# Substitutions in a nanobody against a Microbacteriaceae sensor histidine kinase

The starting design was a 116-residue nanobody (VHH) modelled against a sensor histidine kinase from Microbacteriaceae, possibly a single domain of that protein. All structures and outcomes here came from computation, not measurement.

Target sequence: TSPAPSADSLGDALRRLGDRFARETGMRVEVAASDATLARDVQVVLLRCAQEGLANVRKHSGAAAARITLLTADAAELRIRDDGRGLGGISIDDDRGFGLAGMRERVALVGGTLTVTDGDSPGTDLTVRIPLVREKESAP

Starting nanobody: QVQLVESGGGLVQPGGRLRLSCAASGFTSKINLMQWYRQSPGTERELVAAILIGNGKTDYGDSVKGRFTISRDNAKTTVYLEMNSLKPEDTATYYCSAATYTKQYWGRGTQVTVSS

Predicted structure:
């Protein structure tokens, strides 16, 4: 039989979120998301971070486009980039209306880190990285 | 019609190498991500390697890091998995997957067997 991921995978949830955001805002939204088995609390945190990251794009960037990526082979790494104005090199330690304190707290509870930087071209790059914890398969 | 076609699987001895290919055709939406998964009977499917098509960034599972390499052709319609230093535990059906911004697609799989 051919294995297929369930319709409720995090990748599917991110694609639906991006599609809804694009319809509501008129922005172009691209989603490139791996499916992998992730702990439920990690999935919840990542989805909330994606929601907040896109909300920040709407509120702060002036962007025409946003991109969501999820890579999950090494660690769970969620990245949200936009083509807006970016931070202009200014430190984000003060939250700056991005809701980062709450996001950092949620990410830290699952062992991860959150960073926000200027992107390679104009825009902002929000990255959440959560190390994967592998369960032992062998029993004593 | 969308197709992902894997090739290059087979039987190889431990320490050997194989190169898998996955050709994508029939896509009307941009492919953003291509991936290799594997699955042995009775186990959950495992992500082996991924490549973001736009910028070429790669991602590898811990069990294959340093031994496997994912790459793409210049047209970005074919991806490869170069598998070196193969071990018996690498035995599995290997599936190619491609994602657009709305949907993820799967190939039929190719068998890799590593045995003496």
């Amino acid at each position: 039989t051919s294995p297929a991921p369930s319709a409720d995978s995090l990748g599917d949830a991110l694609r639906r979120l991006g599609d809804r955001f694009a319809r509501e805002t008129g922005m172009r939204v691209e989603v490139a998301a791996s499916d992998a088995t992730l702990a439920r609390d990690v999935q919840v945190v990542l989805l909330r971070c994606a929601q907040e990251g896109l909300a920040n794009v709407r509120k702060h960037s002036g962007a025409a486009a946003a991109r969501i990526t999820l890579l999950t082979a090494d660690a769970a790494e969620l990245r949200i980039r936009d083509d807006g104005r970016g931070l202009g090199g200014i430190s984000i330690d003060d939250d700056r209306g991005f809701g980062l304190a709450g996001m950092r707290e949620r990410v830290a509870l699952v062992g991860g880190t959150l960073t926000v930087t200027d992107g390679d071209s104009p825009g902002t790059d929000l990255t959440v990285r959560i190390p994967l914890v592998r369960e032992k398969e062998s029993a004593p | 019609q969308v197709q992902l076609v894997e090739s290059g699987g087979g039987l190889v001895q431990p320490g050997g190498r194989l190169r898998l290919s996955c050709a994508a055709s029939g896509f009307t939406s941009k492919i953003n991500l291509m991936q290799w998964y594997r699955q042995s009977p009775g186990t959950e499917r495992e992500l082996v390697a991924a490549i973001l098509i736009g910028n070429g960034k790669t991602d590898y599972g811990d069990s294959v890091k340093g031994r496997f390499t994912i790459s793409r052709d210049n047209a970005k319609t074919t991806v490869y998995l170069e598998m070196n230093s193969l071990k018996p535990e690498d035995t599995a059906t290997y599936y190619c997957s491609a994602a657009t911004y709305t949907k993820q697609y799967w190939g039929r799989g190719t068998q890799v067997t590593v045995s003496s």

Residues are numbered sequentially along each chain, not by an antibody scheme.

The nanobody lay across the target's strands and adjoining loops. In CDR1, K30 formed a salt bridge with target E30, N32 hydrogen-bonded to the backbone of target V31, and L33 rested on target A32, A33 and S34. In CDR2, L52, K57 and D59 gathered around target L71, with K57 also pairing with target E77 and D59 hydrogen-bonding to the target backbone from T72 to D74. Framework residues reached target P3, P5, D35, A73 and D74.

Each mutant was made from, and compared with, the best design up to that point, called the template. All substitutions were in the nanobody.

## N55D

N55D, in CDR2, ranked far higher than the starting design and became the template. The asparagine had no consistent partner, whereas the aspartate formed salt bridges with target R67 and R81. The two side chains are nearly the same size, so the gain probably came from placing a negative charge beside these arginines.

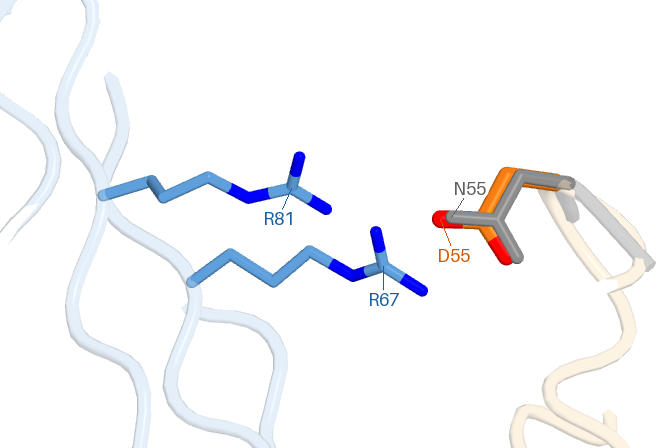
N55D beside target R67 and R81, with the old side chain in gray, the new one in orange and target residues in blue. Only one of the repeated predictions is pictured each time, with dashes for its possible hydrogen bonds; the description keeps to bonds found in a majority of the models.

## D55Y and T102D

Combining D55Y in CDR2 with T102D in CDR3 gave a mutant that ranked far lower. It could not be placed reliably on the target. Tyrosine removed the charge that had paired with target R67 and R81, a plausible cost, although the new acid at position 102, where threonine had only grazed target R15, may also have contributed.

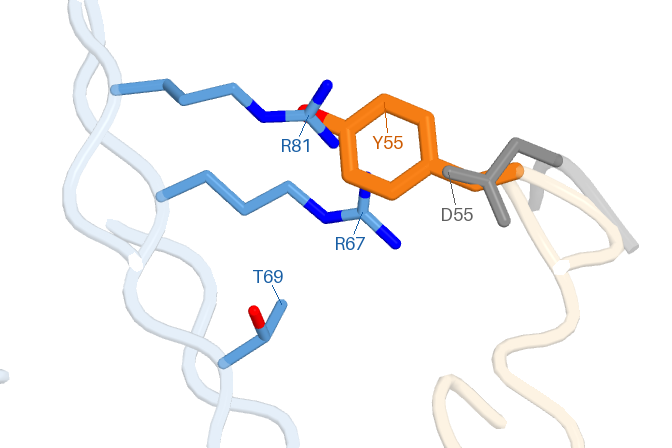
D55Y laid onto the template's pose, with target R67, T69 and R81.

## K57R

The conservative CDR2 substitution K57R ranked lower. Like lysine, arginine formed a salt bridge with target E77 and sat near the positively charged target R79. It gained a hydrogen bond to target T69, but leaned on R79 in place of target L71. Trading a hydrophobic neighbour for a like charge may have outweighed the new bond.

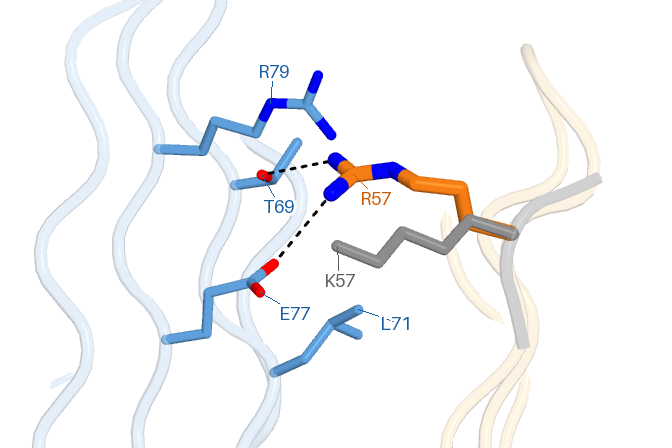
K57R with target T69, L71, E77 and R79.

## Q35Y and L52F

With Q35Y in CDR1 and L52F in CDR2, the design ranked far lower. In the template, Q35 hydrogen-bonded to target S34 and L52 lay against target T69 and L71. The mutant had no dependable pose. Aromatic rings may have been too bulky for these sites, but their effects could not be separated.

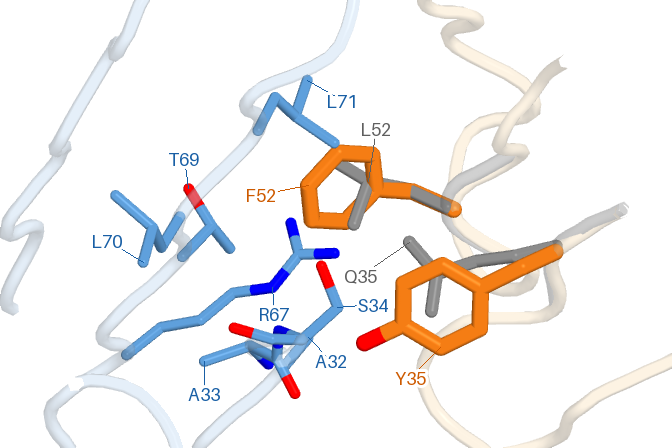
Q35Y and L52F overlaid on the template's pose, near target A32 to S34, R67 and T69 to L71.

## N32I

On its own, N32I in CDR1 ranked far lower. The asparagine had touched target E30 and A32 and hydrogen-bonded to the backbone of target V31. Isoleucine is branched and has no polar side-chain group, and the mutant's placement was uncertain. This suggested that the target strand needed a compact, polar partner here.

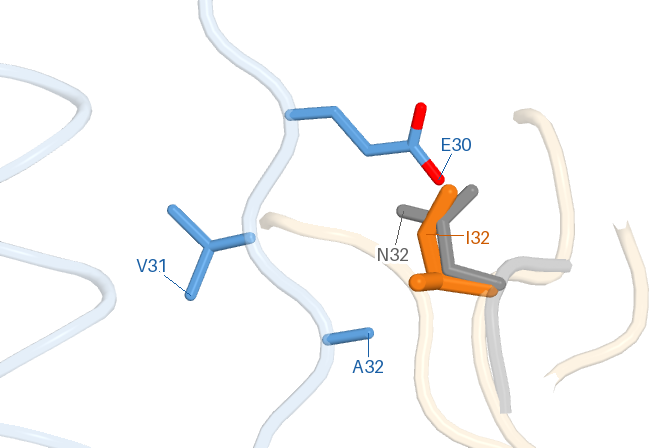
N32I laid onto the template's pose, with target E30, V31 and A32.

## N32F and T102Q

N32F in CDR1, paired with T102Q in CDR3, also ranked far lower, and no trustworthy pose emerged. Phenylalanine, like isoleucine, offers no side-chain hydrogen bond to the backbone of target V31. The result fitted a need for asparagine at position 32, though a cost from glutamine near target R15 was not excluded.

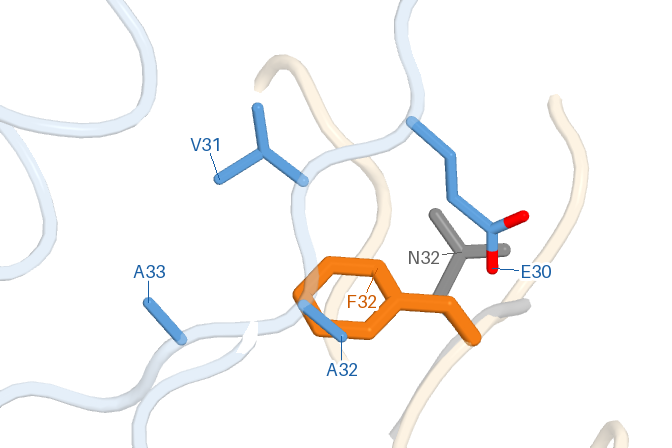
N32F overlaid on the template's pose, beside target E30 to A33.

## D55A and Y101L

The mutant carrying D55A in CDR2 and Y101L in CDR3 ranked far below the template. Its position on the target was unresolved. Alanine could not keep the salt bridges to target R67 and R81, while Y101 had only brushed target R15 and V31. Loss of the charge was the simpler explanation, but neither substitution was tested alone.

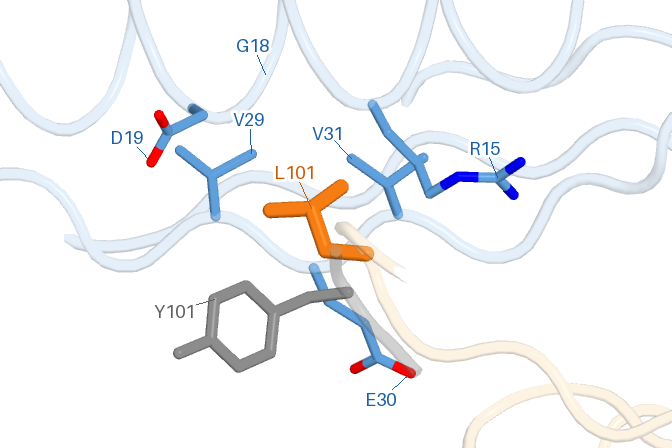
Y101L laid onto the template's pose, with target R15, G18, D19 and V29 to V31.

## L33E and K57Y

Together, L33E in CDR1 and K57Y in CDR2 ranked lower. The nanobody adopted a different pose. Position 33 left target A32, A33 and S34, and the glutamate instead lay against target L71 and hydrogen-bonded to target T72. Y57 covered target A32, T69 and L71, but the salt bridge to target E77 was gone. The new contacts apparently did not make up for the old ones.

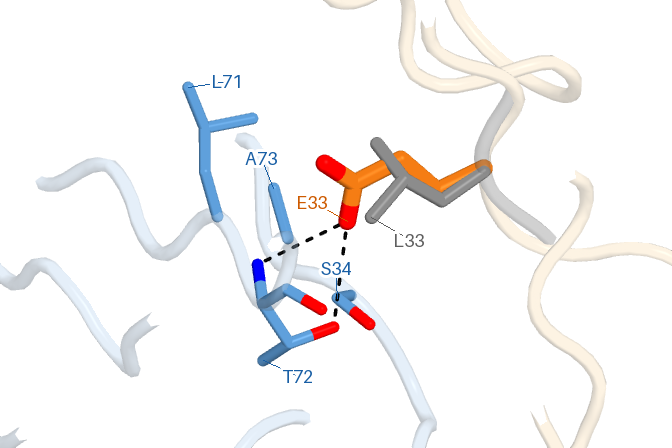
L33E with target S34, L71, T72 and A73, the template laid onto the mutant's pose.

## L52F and Y101R

A far lower ranking followed L52F in CDR2 with Y101R in CDR3. The pose changed here too: F52 met target E30 and R67, whereas leucine had rested on target T69 and L71. Position 101 stayed peripheral, just reaching target A22. Both mutants containing L52F had fared badly, hinting that a ring fitted poorly there, though each carried a second substitution.

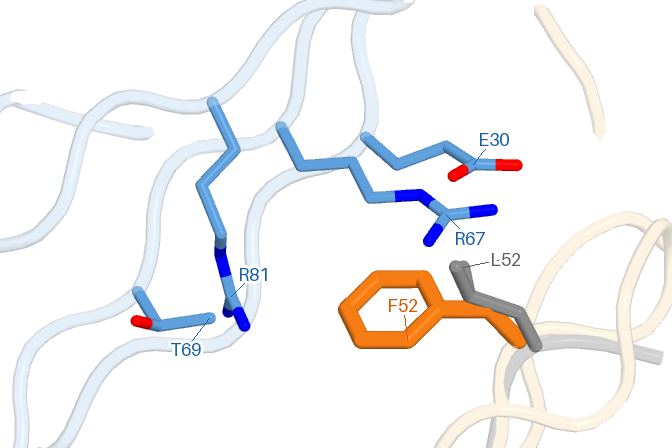
L52F with target E30, R67, T69 and R81, the template laid onto the mutant's pose.

## L33F and T100N

L33F in CDR1 plus T100N in CDR3 ranked far lower. L33 had fitted against target A32, A33 and S34, and T100 had made only glancing contact with target R15 and V31. Such small target residues bring the backbone close and may have left little room for phenylalanine, but without a reliable pose the cause remained open.

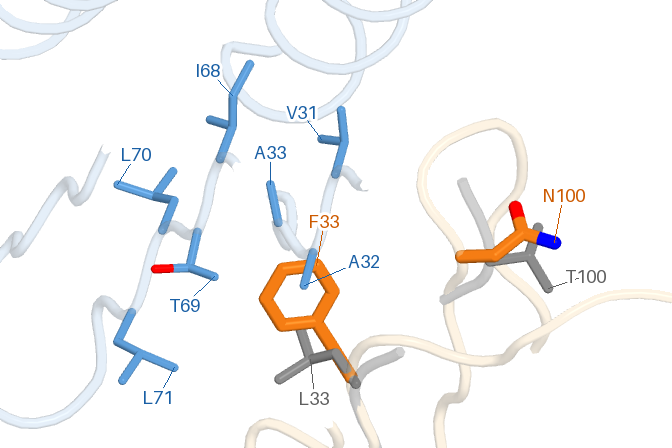
L33F and T100N overlaid on the template's pose, near target V31 to A33 and I68 to L71.

## K57R and T100V

K57R in CDR2, this time with T100V in CDR3, ranked higher, and both joined N55D in the template. R57 kept the packing on target L71 and the salt bridge to target E77, and was no longer close to target R79. V100 had no lasting contact, where threonine had skimmed target R15 and V31.

The pose shifted. Framework Y37 gained packing against target D35, and framework L47 moved from target A73 to D35 and A36. Binder N32 lost its contact with target A32, and binder Q35 its hydrogen bond to target S34. Since K57R alone had ranked lower, T100V made the difference when arginine was present. Valine's own contacts did not explain this, and it may have acted by reshaping CDR3.

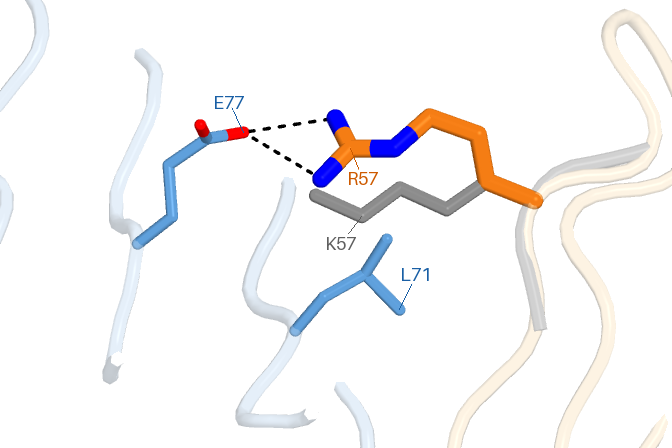
K57R with target L71 and E77, the preceding design laid onto the mutant's pose.

## R57L and D59L

Two leucines in CDR2, R57L and D59L, ranked far lower than the new template. L57 lost the salt bridge to target E77 and scarcely reached target L71. D59 had hydrogen-bonded to target S34 and T72 and to the backbone of T72 and A73. L59 still lay against target L71 to A73 but made none of those bonds, probably leaving polar groups on the loop unsatisfied. New packing of binder Q35 on target S34 and binder T102 on target V31 did not compensate.

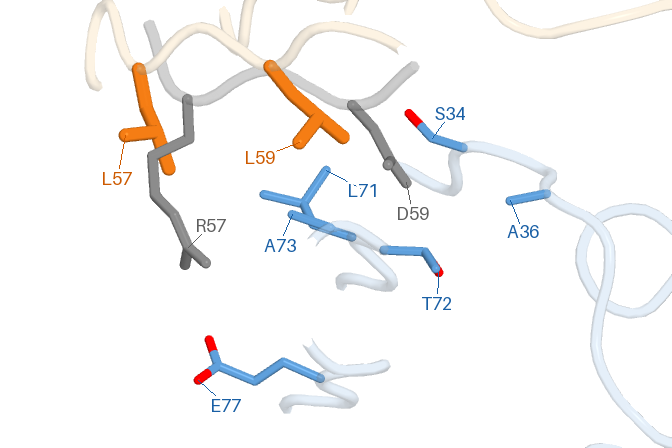
R57L and D59L with target S34, A36, L71 to A73 and E77.

## R57L

R57L alone ranked lower. Leucine preserved the contact with target L71 but could not pair with target E77, which suggested that the charge mattered as well as the packing. The drop was smaller than in the double mutant, implying that D59L had carried a cost of its own.

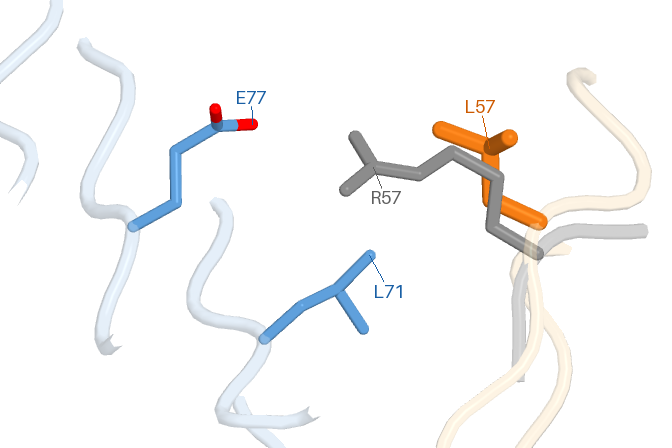
R57L with target L71 and E77.

## T102F

In CDR3, T102F ranked lower than the template. In the shifted pose, threonine sat against target G18, D19 and V29 and hydrogen-bonded to D19 on the helix. Phenylalanine kept that packing, reached target A22 and V31, and gained a main-chain hydrogen bond with V29, but lost the bond to D19. A hydroxyl beside that acid seemed more useful than extra hydrophobic surface.

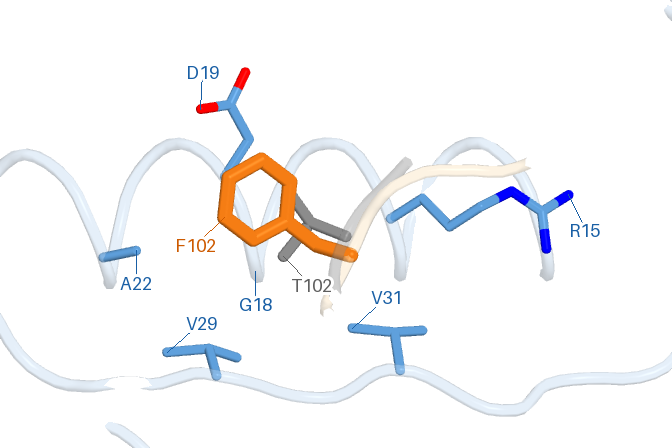
T102F with target R15, G18, D19, A22, V29 and V31.

## Q35F and L52Y

The design ranked far lower with Q35F in CDR1 and L52Y in CDR2. Q35 had been in faint contact with target A33 to D35, and L52 had leaned on target L71. As with the earlier aromatic pair at these positions, no convincing placement was found. Crowding was again a reasonable inference, although either ring could have been responsible.

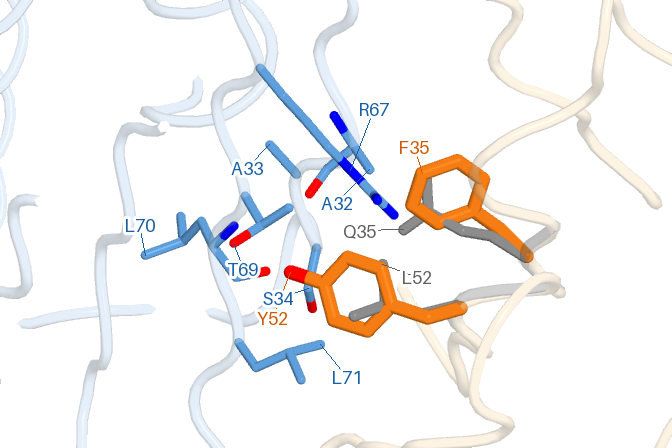
Q35F and L52Y laid onto the template's pose, near target A32 to S34, R67 and T69 to L71.

## R57F

R57F, in CDR2, ranked far lower. The ring gave up the salt bridge to target E77 and made only marginal contact with target L71. Leucine had at least kept the latter, which may explain why phenylalanine cost more.

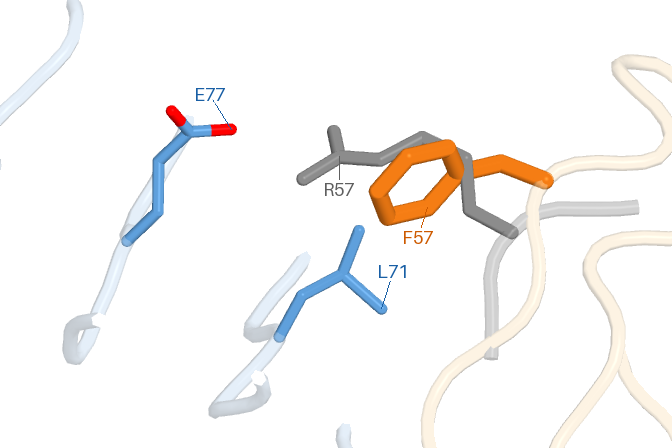
R57F with target L71 and E77.

## L33Y and T102Y

Introducing L33Y in CDR1 and T102Y in CDR3 left the mutant ranked far lower, with no credible pose. Large rings replaced both the leucine on target A32 and A33 and the threonine bonded to target D19. Earlier mutants with phenylalanine at either position had also lost ground, so both substitutions may have contributed.

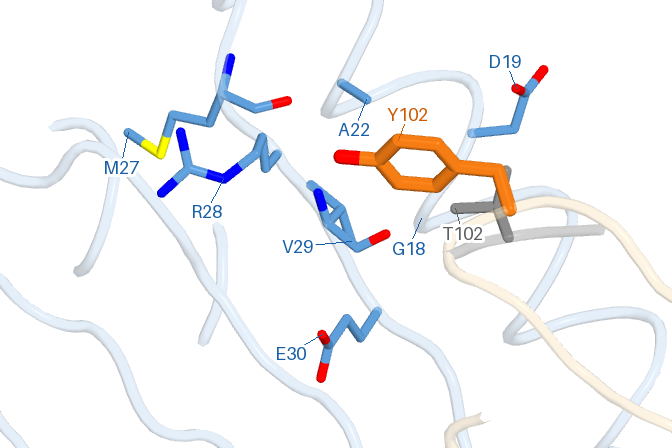
T102Y overlaid on the template's pose, with target G18, D19, A22 and M27 to E30.

## A50V and D59S

The CDR2 pair A50V and D59S ranked far lower. Valine settled against target S34 and L71, where alanine had hardly reached S34. Serine still touched target L71 and bonded to the backbone of target T72, but lost aspartate's other hydrogen bonds to target S34, T72 and A73. The thinner network was a likely cause, although valine's added bulk could not be ruled out.

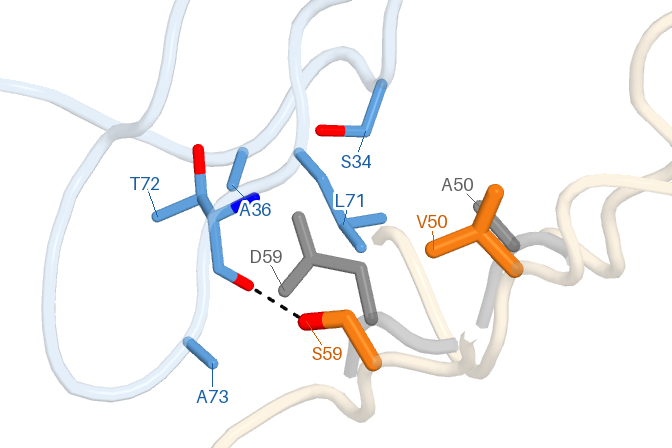
A50V and D59S with target S34, A36, L71, T72 and A73.

## Final design: N55D, K57R and T100V

The best design overall carried N55D, K57R and T100V. It ranked far higher than the start, and its interface was predicted with confidence.

Final sequence: QVQLVESGGGLVQPGGRLRLSCAASGFTSKINLMQWYRQSPGTERELVAAILIGDGRTDYGDSVKGRFTISRDNAKTTVYLEMNSLKPEDTATYYCSAAVYTKQYWGRGTQVTVSS

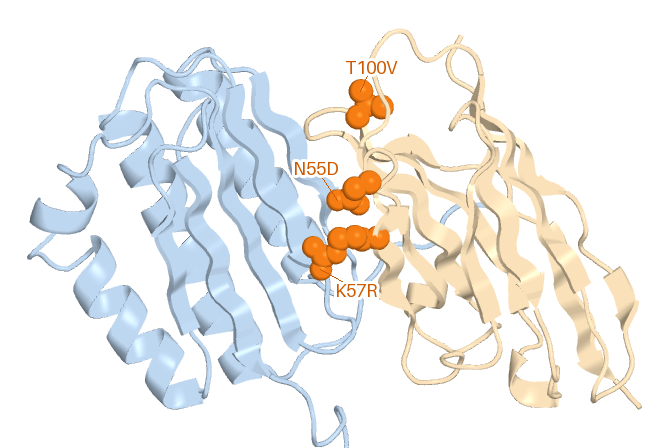
The whole final complex, with the target in pale blue, the nanobody in pale orange and the side chains of D55, R57 and V100 as orange spheres.

## What the predictions favored

In CDR2, the predictions favored charged and polar groups around a hydrophobic contact with target L71. That meant leucine at 52, a long positive side chain at 57 reaching both target L71 and E77, and aspartate at 59 to hydrogen-bond with target S34, T72 and A73. Arginine at 57 was favored only alongside valine at 100. Aspartate at 55 brought the largest gain, although its salt bridges to target R67 and R81 were not among the final pose's steady contacts.

Along the target strand, CDR1 did best with asparagine at 32 and leucine at 33. In CDR3, a small hydroxyl side chain at 102 suited target D19, while Y101 paired its backbone with that of target V31 and Q104 hydrogen-bonded to target R15. Framework contacts with the target's N-terminus, D35, A36 and D74 completed the interface, but those binder positions were never varied.

The predictions disfavored hydrophobic replacements at binder positions 32, 57 and 59, mutants that gave up the acid at 55, and mutants with aromatic rings at 33, 35, 52 or 102, though much of that evidence came from paired substitutions. Against this surface, extra bulk was a poor exchange for a matched charge or a well-placed hydrogen bond.